Designing a minibinder against the Hdd11-like protein of Samia ricini

Our target was the putative defense protein Hdd11-like from Samia ricini, or possibly one domain of it: YPTGAPPSACFDMIPGHAADVQTVPAPYTITTAVSSVKAGHSIDVVISGKTPEDKMAGILLEARQGDKIVGTWTVSPDDTFSQPLNCGEPNNAVTHKMHAKELDRQTVSYPWTAPKDLEGDVVFKVTIVKSYAVFWVGIESAPVKVLSH

Our starting point was this 92-residue helical minibinder: SRAERKAAVQARIDRVDERAMRILGRKYGFQGRLAAAQEEEARLEAEGASGRAIRRVQRLQRRLERLIRRKWRQLEPLAARLKRLMAERARL

This is the structural model for those sequences.
């Protein structure tokens, strides 16, 4: 079972696979229910495969303002698929953990907390591994505006 | 039948992919241990620890680097095989 993304993937979000990145459109979406959030508050970020066959074996999920990885993620300790990752700061990314193939997910959702001192547009980015040879890098959400406190 | 051939190719893809994912998991495990050993080396240097203690951690790092390279070499032919099988599947 894969043990999640290594910290070296934090910035380029590229899996260390000996295979080519997929160039066809990804069969996954990354969305939020709202387009703004107050600094210091949380919003749910949903990643979903378009069909039941579009399951995720691995993920790396981040929120970015420009090139900076921002905010923090909440992942339940009981989550059998996901765990937080420290990409320079505590819990600022989400990755998969070692799991049986039957636990691959079609849909996941994670609360993201905006930093209290942040203002402006944030984009959520996810790299998704469907299988060793089939993966998409840096799929983006629509921007979410972080409103100053 | 065509459906049967497609299912057989898919079964081969699934087995090779599953093996590749297991090897990748081991490689990532070694990478995590390497990162921890690098942090330990930095801590020992900051404490002024003995050269013997530092060299022990450095030897562990070199062993982990070799294991990581070995896993990468094991993954390359599996990735090539998956690409060929996926091309075969697409023709069916």
């Amino acid at each position: 079972y894969p043990t999640g993304a290594p910290p070296s993937a934090c910035f380029d979000m590229i899996p260390g696979h000996a295979a080519d990145v997929q160039t066809v459109p990804a069969p996954y979406t990354i969305t939020t229910a709202v387009s703004s959030v107050k600094a210091g508050h949380s919003i749910d970020v949903v990643i979903s495969g378009k069909t039941p066959e579009d399951k995720m074996a691995g993920i790396l999920l981040e929120a970015r303002q420009g090139d900076k990885i921002v905010g923090t993620w909440t992942v339940s300790p009981d989550d059998t698929f996901s765990q937080p990752l420290n990409c320079g700061e505590p819990n600022n990314a989400v990755t998969h953990k070692m799991h049986a193939k039957e636990l691959d997910r079609q849909t996941v959702s994670y609360p993201w907390t905006a930093p209290k001192d942040l203002e402006g547009d944030v984009v959520f980015k996810v790299t998704i591994v469907k299988s060793y040879a089939v993966f998409w890098v840096g799929i983006e959400s629509a921007p979410v505006k972080v409103l100053s406190h | 039948s065509r459906a049967e051939r497609k299912a057989a190719v898919q079964a081969r893809i699934d087995r090779v992919d599953e093996r590749a994912m297991r090897i990748l998991g081991r490689k990532y495990g070694f990478q995590g241990r390497l990162a921890a050993a690098q942090e330990e080396e930095a801590r020992l240097e900051a404490e002024g620890a003995s050269g013997r203690a530092i060299r022990r951690v450095q030897r562990l790092q070199r062993r982990l680097e070799r294991l990581i390279r070995r896993k990468w070499r094991q993954l390359e032919p599996l990735a090539a095989r998956l690409k060929r099988l996926m091309a075969e599947r697409a023709r069916l």

The site on the target was mostly loop, comprising Y1 to G4, P6, G16 to D20, Y132 and A133. Strands contributed A57, V129, S131 and V134, and helices added P7, S8 and K101. Every structure and binding effect I describe was computed, not measured. A script made each mutant from the best design so far, which I'll call the parent. The starting design had no reliably predicted position on the target.

Introducing D17Q+W72N into the binder decreased its predicted affinity. These mutations removed a charge from helix 1 and an aromatic ring from helix 2, but neither design docked convincingly, so no contacts explained the drop. The parent stayed.

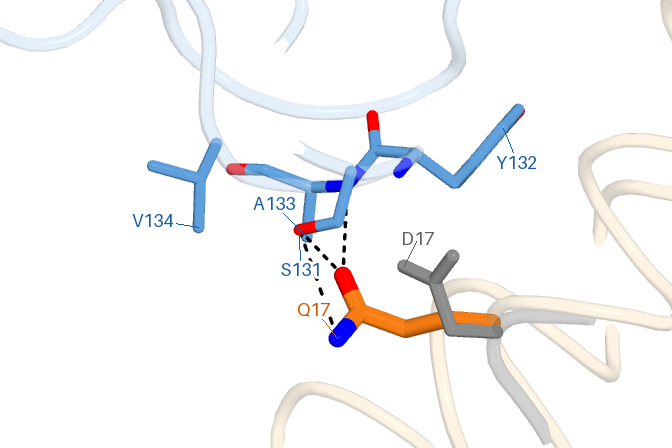
Binder mutation D17Q near target S131 to V134, with the old side chain gray, the new one orange and target residues blue. Each close-up shows one of several predicted models, with close polar atoms joined by dashes; the text goes by what most predictions agree on, which may be fewer bonds.

With R5Q+Q31Y+E76I in place, predicted binding was about the same as the parent's. Two changes in helix 1 and one in helix 2 still gave no dependable pose, and none was kept.

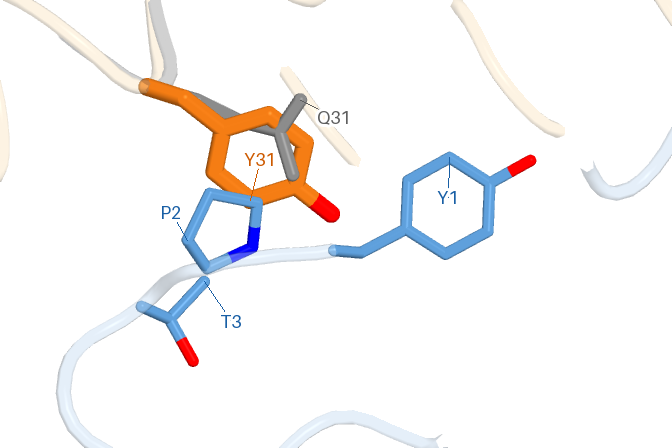
Binder mutation Q31Y near target Y1, P2 and T3, with the old binder laid onto the new pose.

For G25W+E76F, modelled binding also remained roughly unchanged. The tryptophan in helix 1 hydrogen-bonded to target H96 and lay against H96, M98 and H99, while binder F76 found no steady partner. New contacts alone did not make a better design, and we stayed with the start.

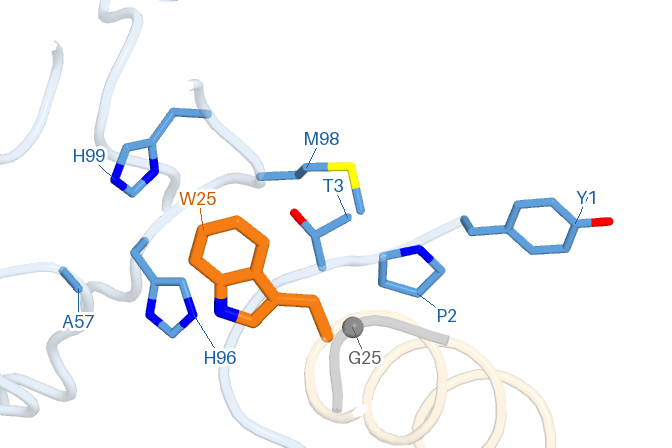
Binder mutation G25W with target residues including H96, M98 and H99.

Under K27F, predicted binding was better. In place of a flexible, charged lysine, helix 1 now offered a phenylalanine that rested on target P15. Aromatic rings pair well with proline, which may have helped the previously unplaced binder settle. This mutant became the parent.

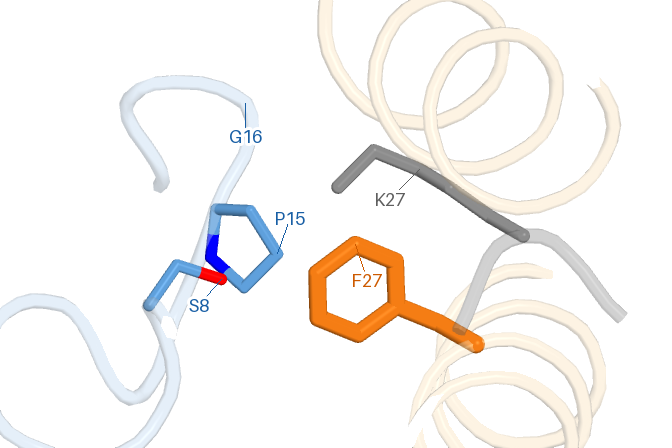
Binder mutation K27F with target S8, P15 and G16.

Introducing E18D+Y28N+L75Q increased the predicted affinity, and the pose shifted. In helix 1, E18 had lacked a steady partner, whereas the shorter D18 formed a salt bridge with target K101. Binder Y28 had touched target A9, M13 and H96 and bonded to the M13 backbone; N28 sat on target P6 instead. In helix 2, L75 had leaned on target P15 and Y132. Q75 still lay against Y132, but also hydrogen-bonded to it and to the target backbone at G16 and A18.

Nearby, binder M21 traded target S131 for P2, binder L24 moved from target P15 to G16 and H17, and binder F27 left P15. An amide suits exposed loop backbone, so Q75 plausibly helped, though this mutant could not apportion credit. All three mutations were carried forward.

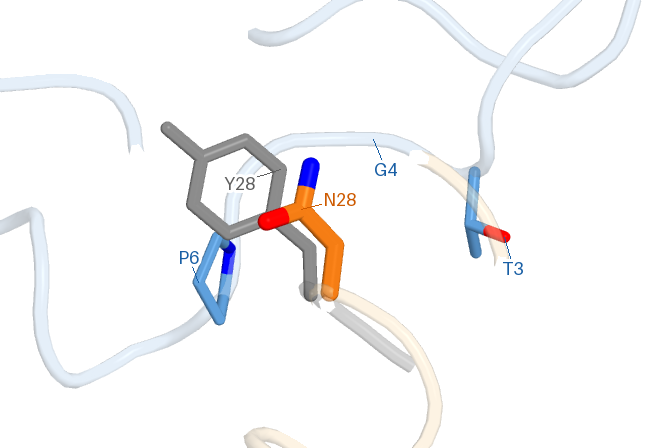
Binder mutation Y28N near target T3, G4 and P6, with the old binder laid onto the new pose.

With I13R in place, computed binding was about level with the parent's. The isoleucine in helix 1 had made no lasting contact, and the arginine only grazed target V134. Binder M21 lost target P2, and the binder's G25 backbone lost its hydrogen bond to target T3, at little apparent cost. The mutation was not kept.

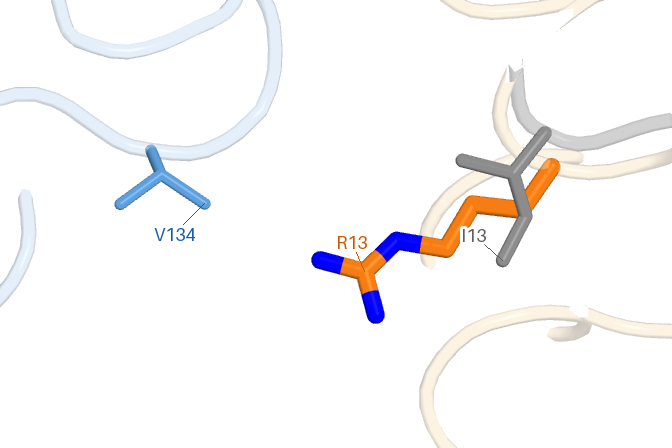
Binder mutation I13R with target V134.

For M21W+G29T+L82Y, predicted binding deteriorated sharply, and no reliable pose remained. In the parent, M21 had nestled among target P2, V129 and Y132, binder G29 had brushed target T3, and binder L82 in helix 2 had covered target Y132 and A133. Every replacement was larger, so crowding was a reasonable guess, but no single mutation could be blamed.

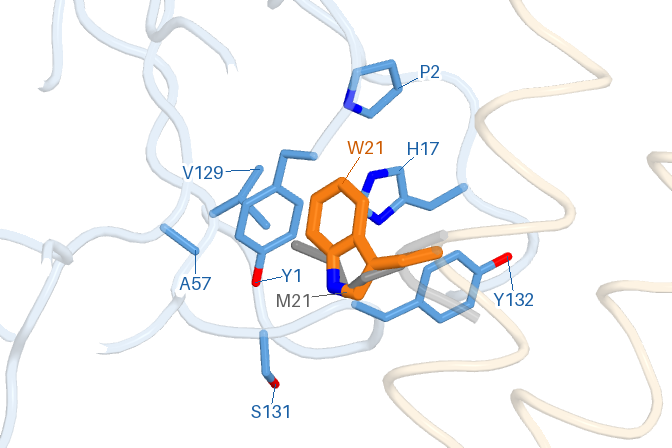
Binder mutation M21W with target residues including P2, V129 and Y132.

Under A7R+D18E+A79S, modelled binding was probably worse. Binder position 7 had no steady contact either way. In helix 2, A79 had rested on target A18 and A19, while S79 bonded to the A18 backbone, and binder Q75 gained packing on A18. Restoring the binder's glutamate at 18 lost the salt bridge to target K101, which may have outweighed those gains. The parent stayed.

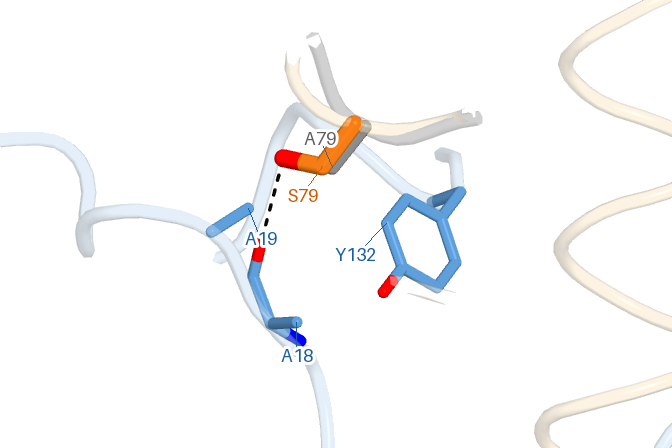
Binder mutation A79S with target A18, A19 and Y132.

Introducing Q31Y alone greatly decreased the predicted affinity. Both side chains met target P6, but contacts changed along helix 1. Binder L24 and N28 picked up target Y1, and L24 also reached P2. Meanwhile binder D17, D18 and M21 lost, respectively, packing on target Y132, the K101 salt bridge and contact with P2. The bulky ring seemed to disturb a fit that had not yet existed when Q31Y was first tried.

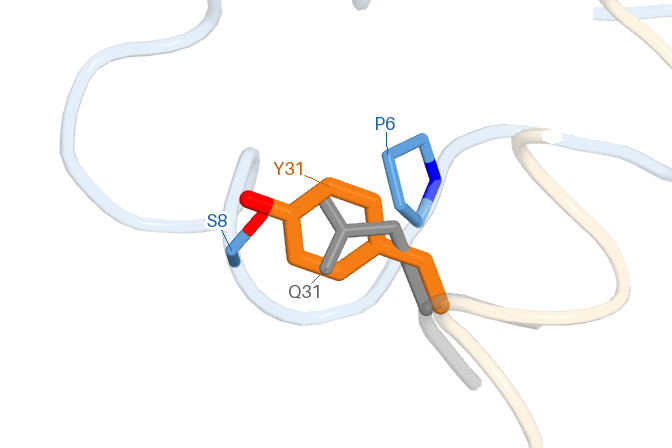
Binder mutation Q31Y with target P6 and S8.

With N28Y+Q75L in place, restoring two starting residues, predicted binding was weaker than the parent's. Binder Y28 spread beyond target P6 to G4 and A5 and bonded to the G16 backbone. Binder L75 still touched target Y132 but lacked the glutamine's hydrogen bonds. Elsewhere, gains included a salt bridge from binder K83 to target D20, while contacts with target P2, T3 and G16 were lost. The additions apparently could not cover the losses.

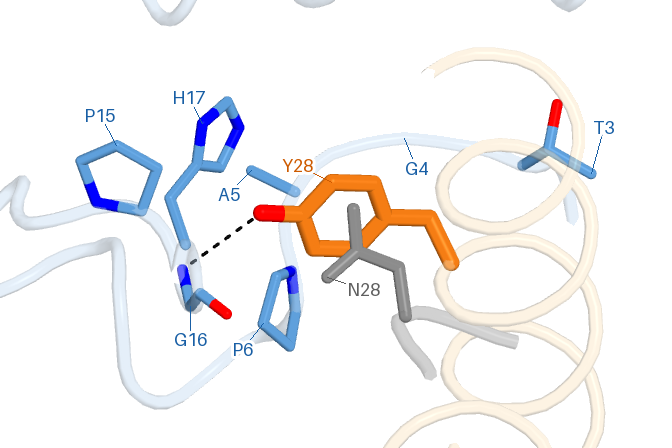
Binder mutation N28Y with target residues including G4, A5, P6 and G16.

For M21I+L24H+N28M, all in helix 1, computed binding deteriorated. Binder I21 held target P2 and Y132 but missed V129, which the longer methionine had reached. Binder H24 kept the leucine's partners and added bonds to the target backbone at Y1, P15 and G16, and binder M28 touched target Y1 as well as P6. However, binder D17 lost its packing on target Y132, and the links to target K101 and T3 disappeared. Local gains may have come at the expense of the wider fit.

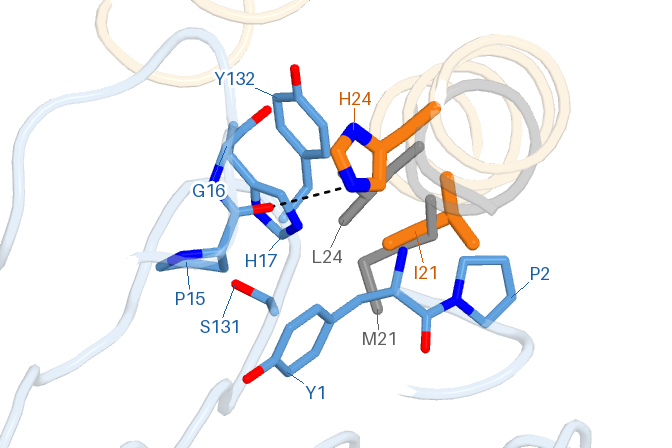
Binder mutations L24H+M21I with target residues including Y1, P2, G16, H17 and Y132.

Under D17E, predicted binding was essentially unaffected. The aspartate in helix 1 had lain against target Y132 and bonded to its backbone; the longer glutamate bonded to target S131 instead. Among other shifts, binder D18 lost its salt bridge while binder K83 gained one with target D20, perhaps in compensation. So the K101 bridge did not look indispensable. The parent stayed.

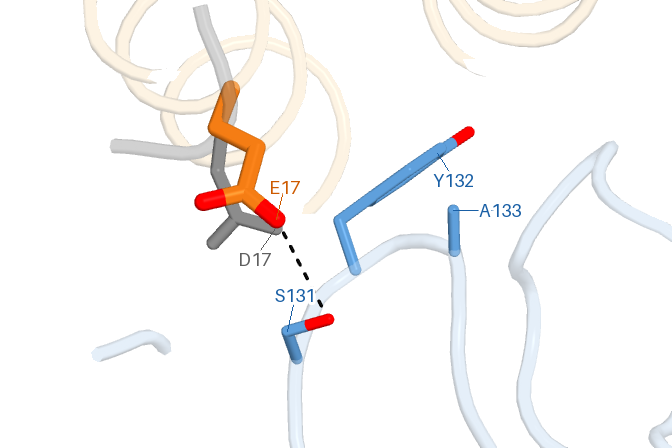
Binder mutation D17E with target S131, Y132 and A133.

Introducing E76L left the predicted affinity about unchanged. Either side chain, on helix 2, only skimmed target A18. The binder's G29 backbone gained a bond to target T3, while binder W72, A79 and L82 each lost some packing. The exchange appeared even, and the mutation was not kept.

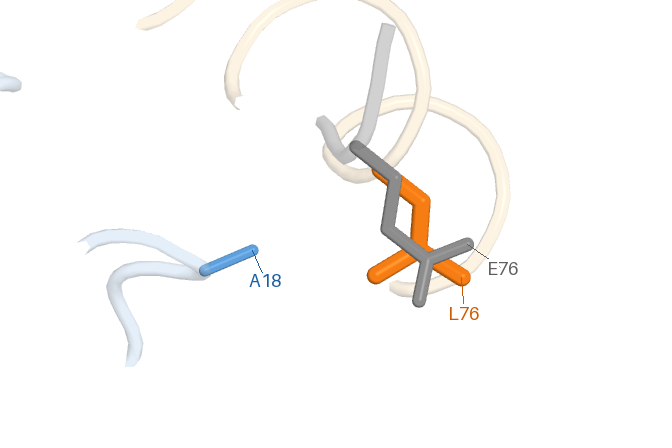
Binder mutation E76L with target A18.

With D17N+M21L+G29T in place, modelled binding was far weaker, and the binder could no longer be placed with confidence. Binder D17 and M21 had both engaged target Y132, and binder G29 had lain just beside target T3. Both mutants containing G29T lost their pose, hinting at little room there, but both also replaced M21, so the cause remained open.

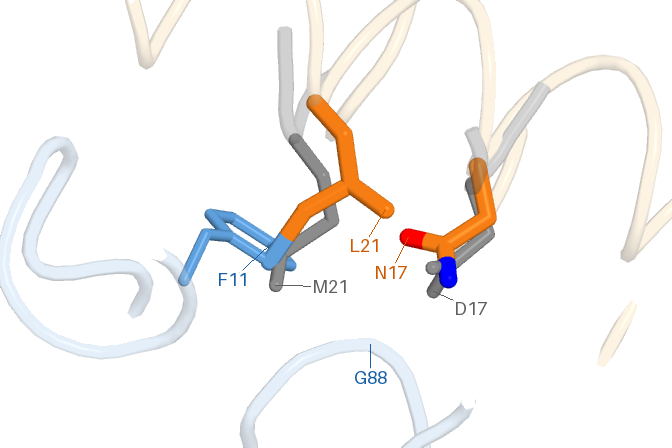
Binder mutations M21L+D17N with target F11 and G88, the old binder being laid onto the new pose.

For Q75L alone, predicted binding fell steeply, and the pose became unreliable. Leucine is close to glutamine in size but could not supply its hydrogen bonds to target G16, A18 and Y132, which suggested that they anchored helix 2. Leucine had been better tolerated alongside binder Y28, perhaps because the tyrosine provided a hold of its own.

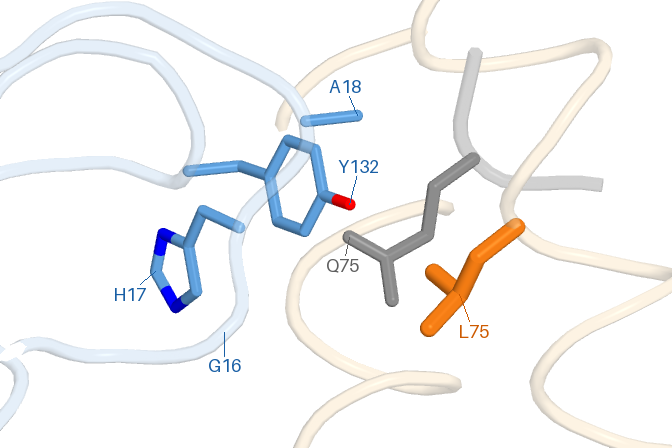
Binder mutation Q75L with target G16, H17, A18 and Y132.

Under R33Q+E76I, predicted binding was better, and both mutations were kept. Position 33 in helix 1 had no steady target contact before or after, and position 76 still only brushed target A18. Binder W72 even lost its contact with target G16. The contacts did not explain this gain, and neither mutation was tried alone.

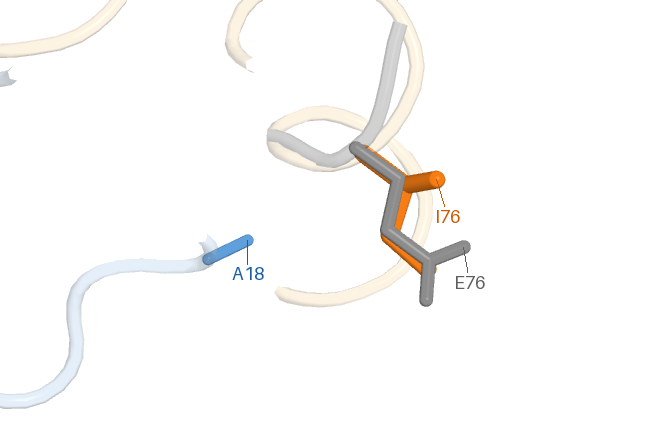
Binder mutation E76I with target A18.

Introducing Q31Y into this new parent greatly decreased its predicted affinity. The tyrosine kept the glutamine's contact with target P6, and binder L24 and N28 again picked up target Y1. Binder M21 slid from target V129 to S131, while binder G25 and F27 lost target T3 and G16, respectively. Once more, the ring appeared to unsettle helix 1.

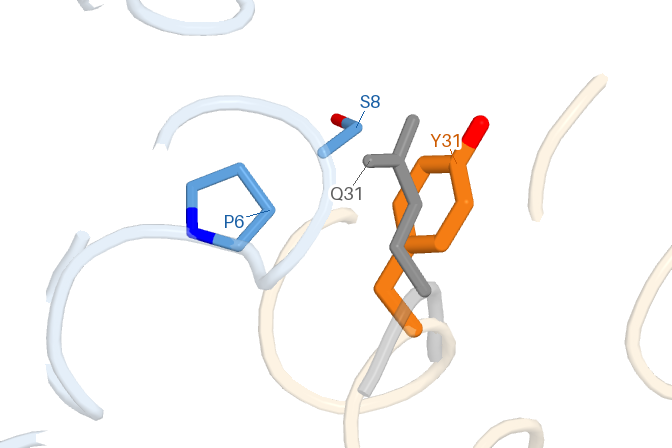
Binder mutation Q31Y alongside target P6 and S8.

The best design therefore carried E18D+K27F+Y28N+R33Q+L75Q+E76I. It was predicted to bind far better than the start, with moderate confidence in the interface. Here is its sequence: SRAERKAAVQARIDRVDDRAMRILGRFNGFQGQLAAAQEEEARLEAEGASGRAIRRVQRLQRRLERLIRRKWRQQIPLAARLKRLMAERARL

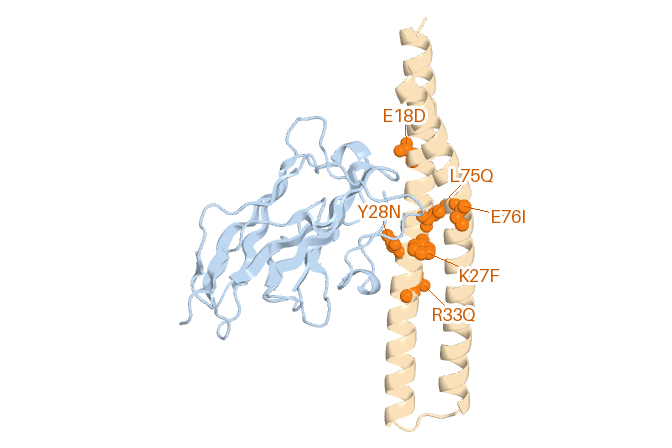
The whole final complex, with the target pale blue, the binder pale orange and side chains that differ from the start as orange spheres.

So what did this target want? The predictions favored a binder that surrounded target Y132 with D17, A20, M21 and L24 from helix 1 and Q75 and L82 from helix 2, combining aliphatic packing with a few polar groups. The clearest case was glutamine at 75, whose amide bonded to both Y132 and the target's loop backbone at G16 and A18. The binder's aromatic F27 and W72 and small A79 lined that loop. Its amides N28 and Q31 sat on target P6, and its short, acidic D18 met target Y1 and K101, although positions 18 and 28 were never changed alone. Uncharged residues at binder positions 33 and 76 were favored as a pair, for no visible reason.

Once the binder had this pose, the predictions argued against tyrosine at 31 and leucine at 75 and, less cleanly, against replacing M21 or enlarging G29. Above all, they favored preserving the fit of both helices over adding contacts at any one spot.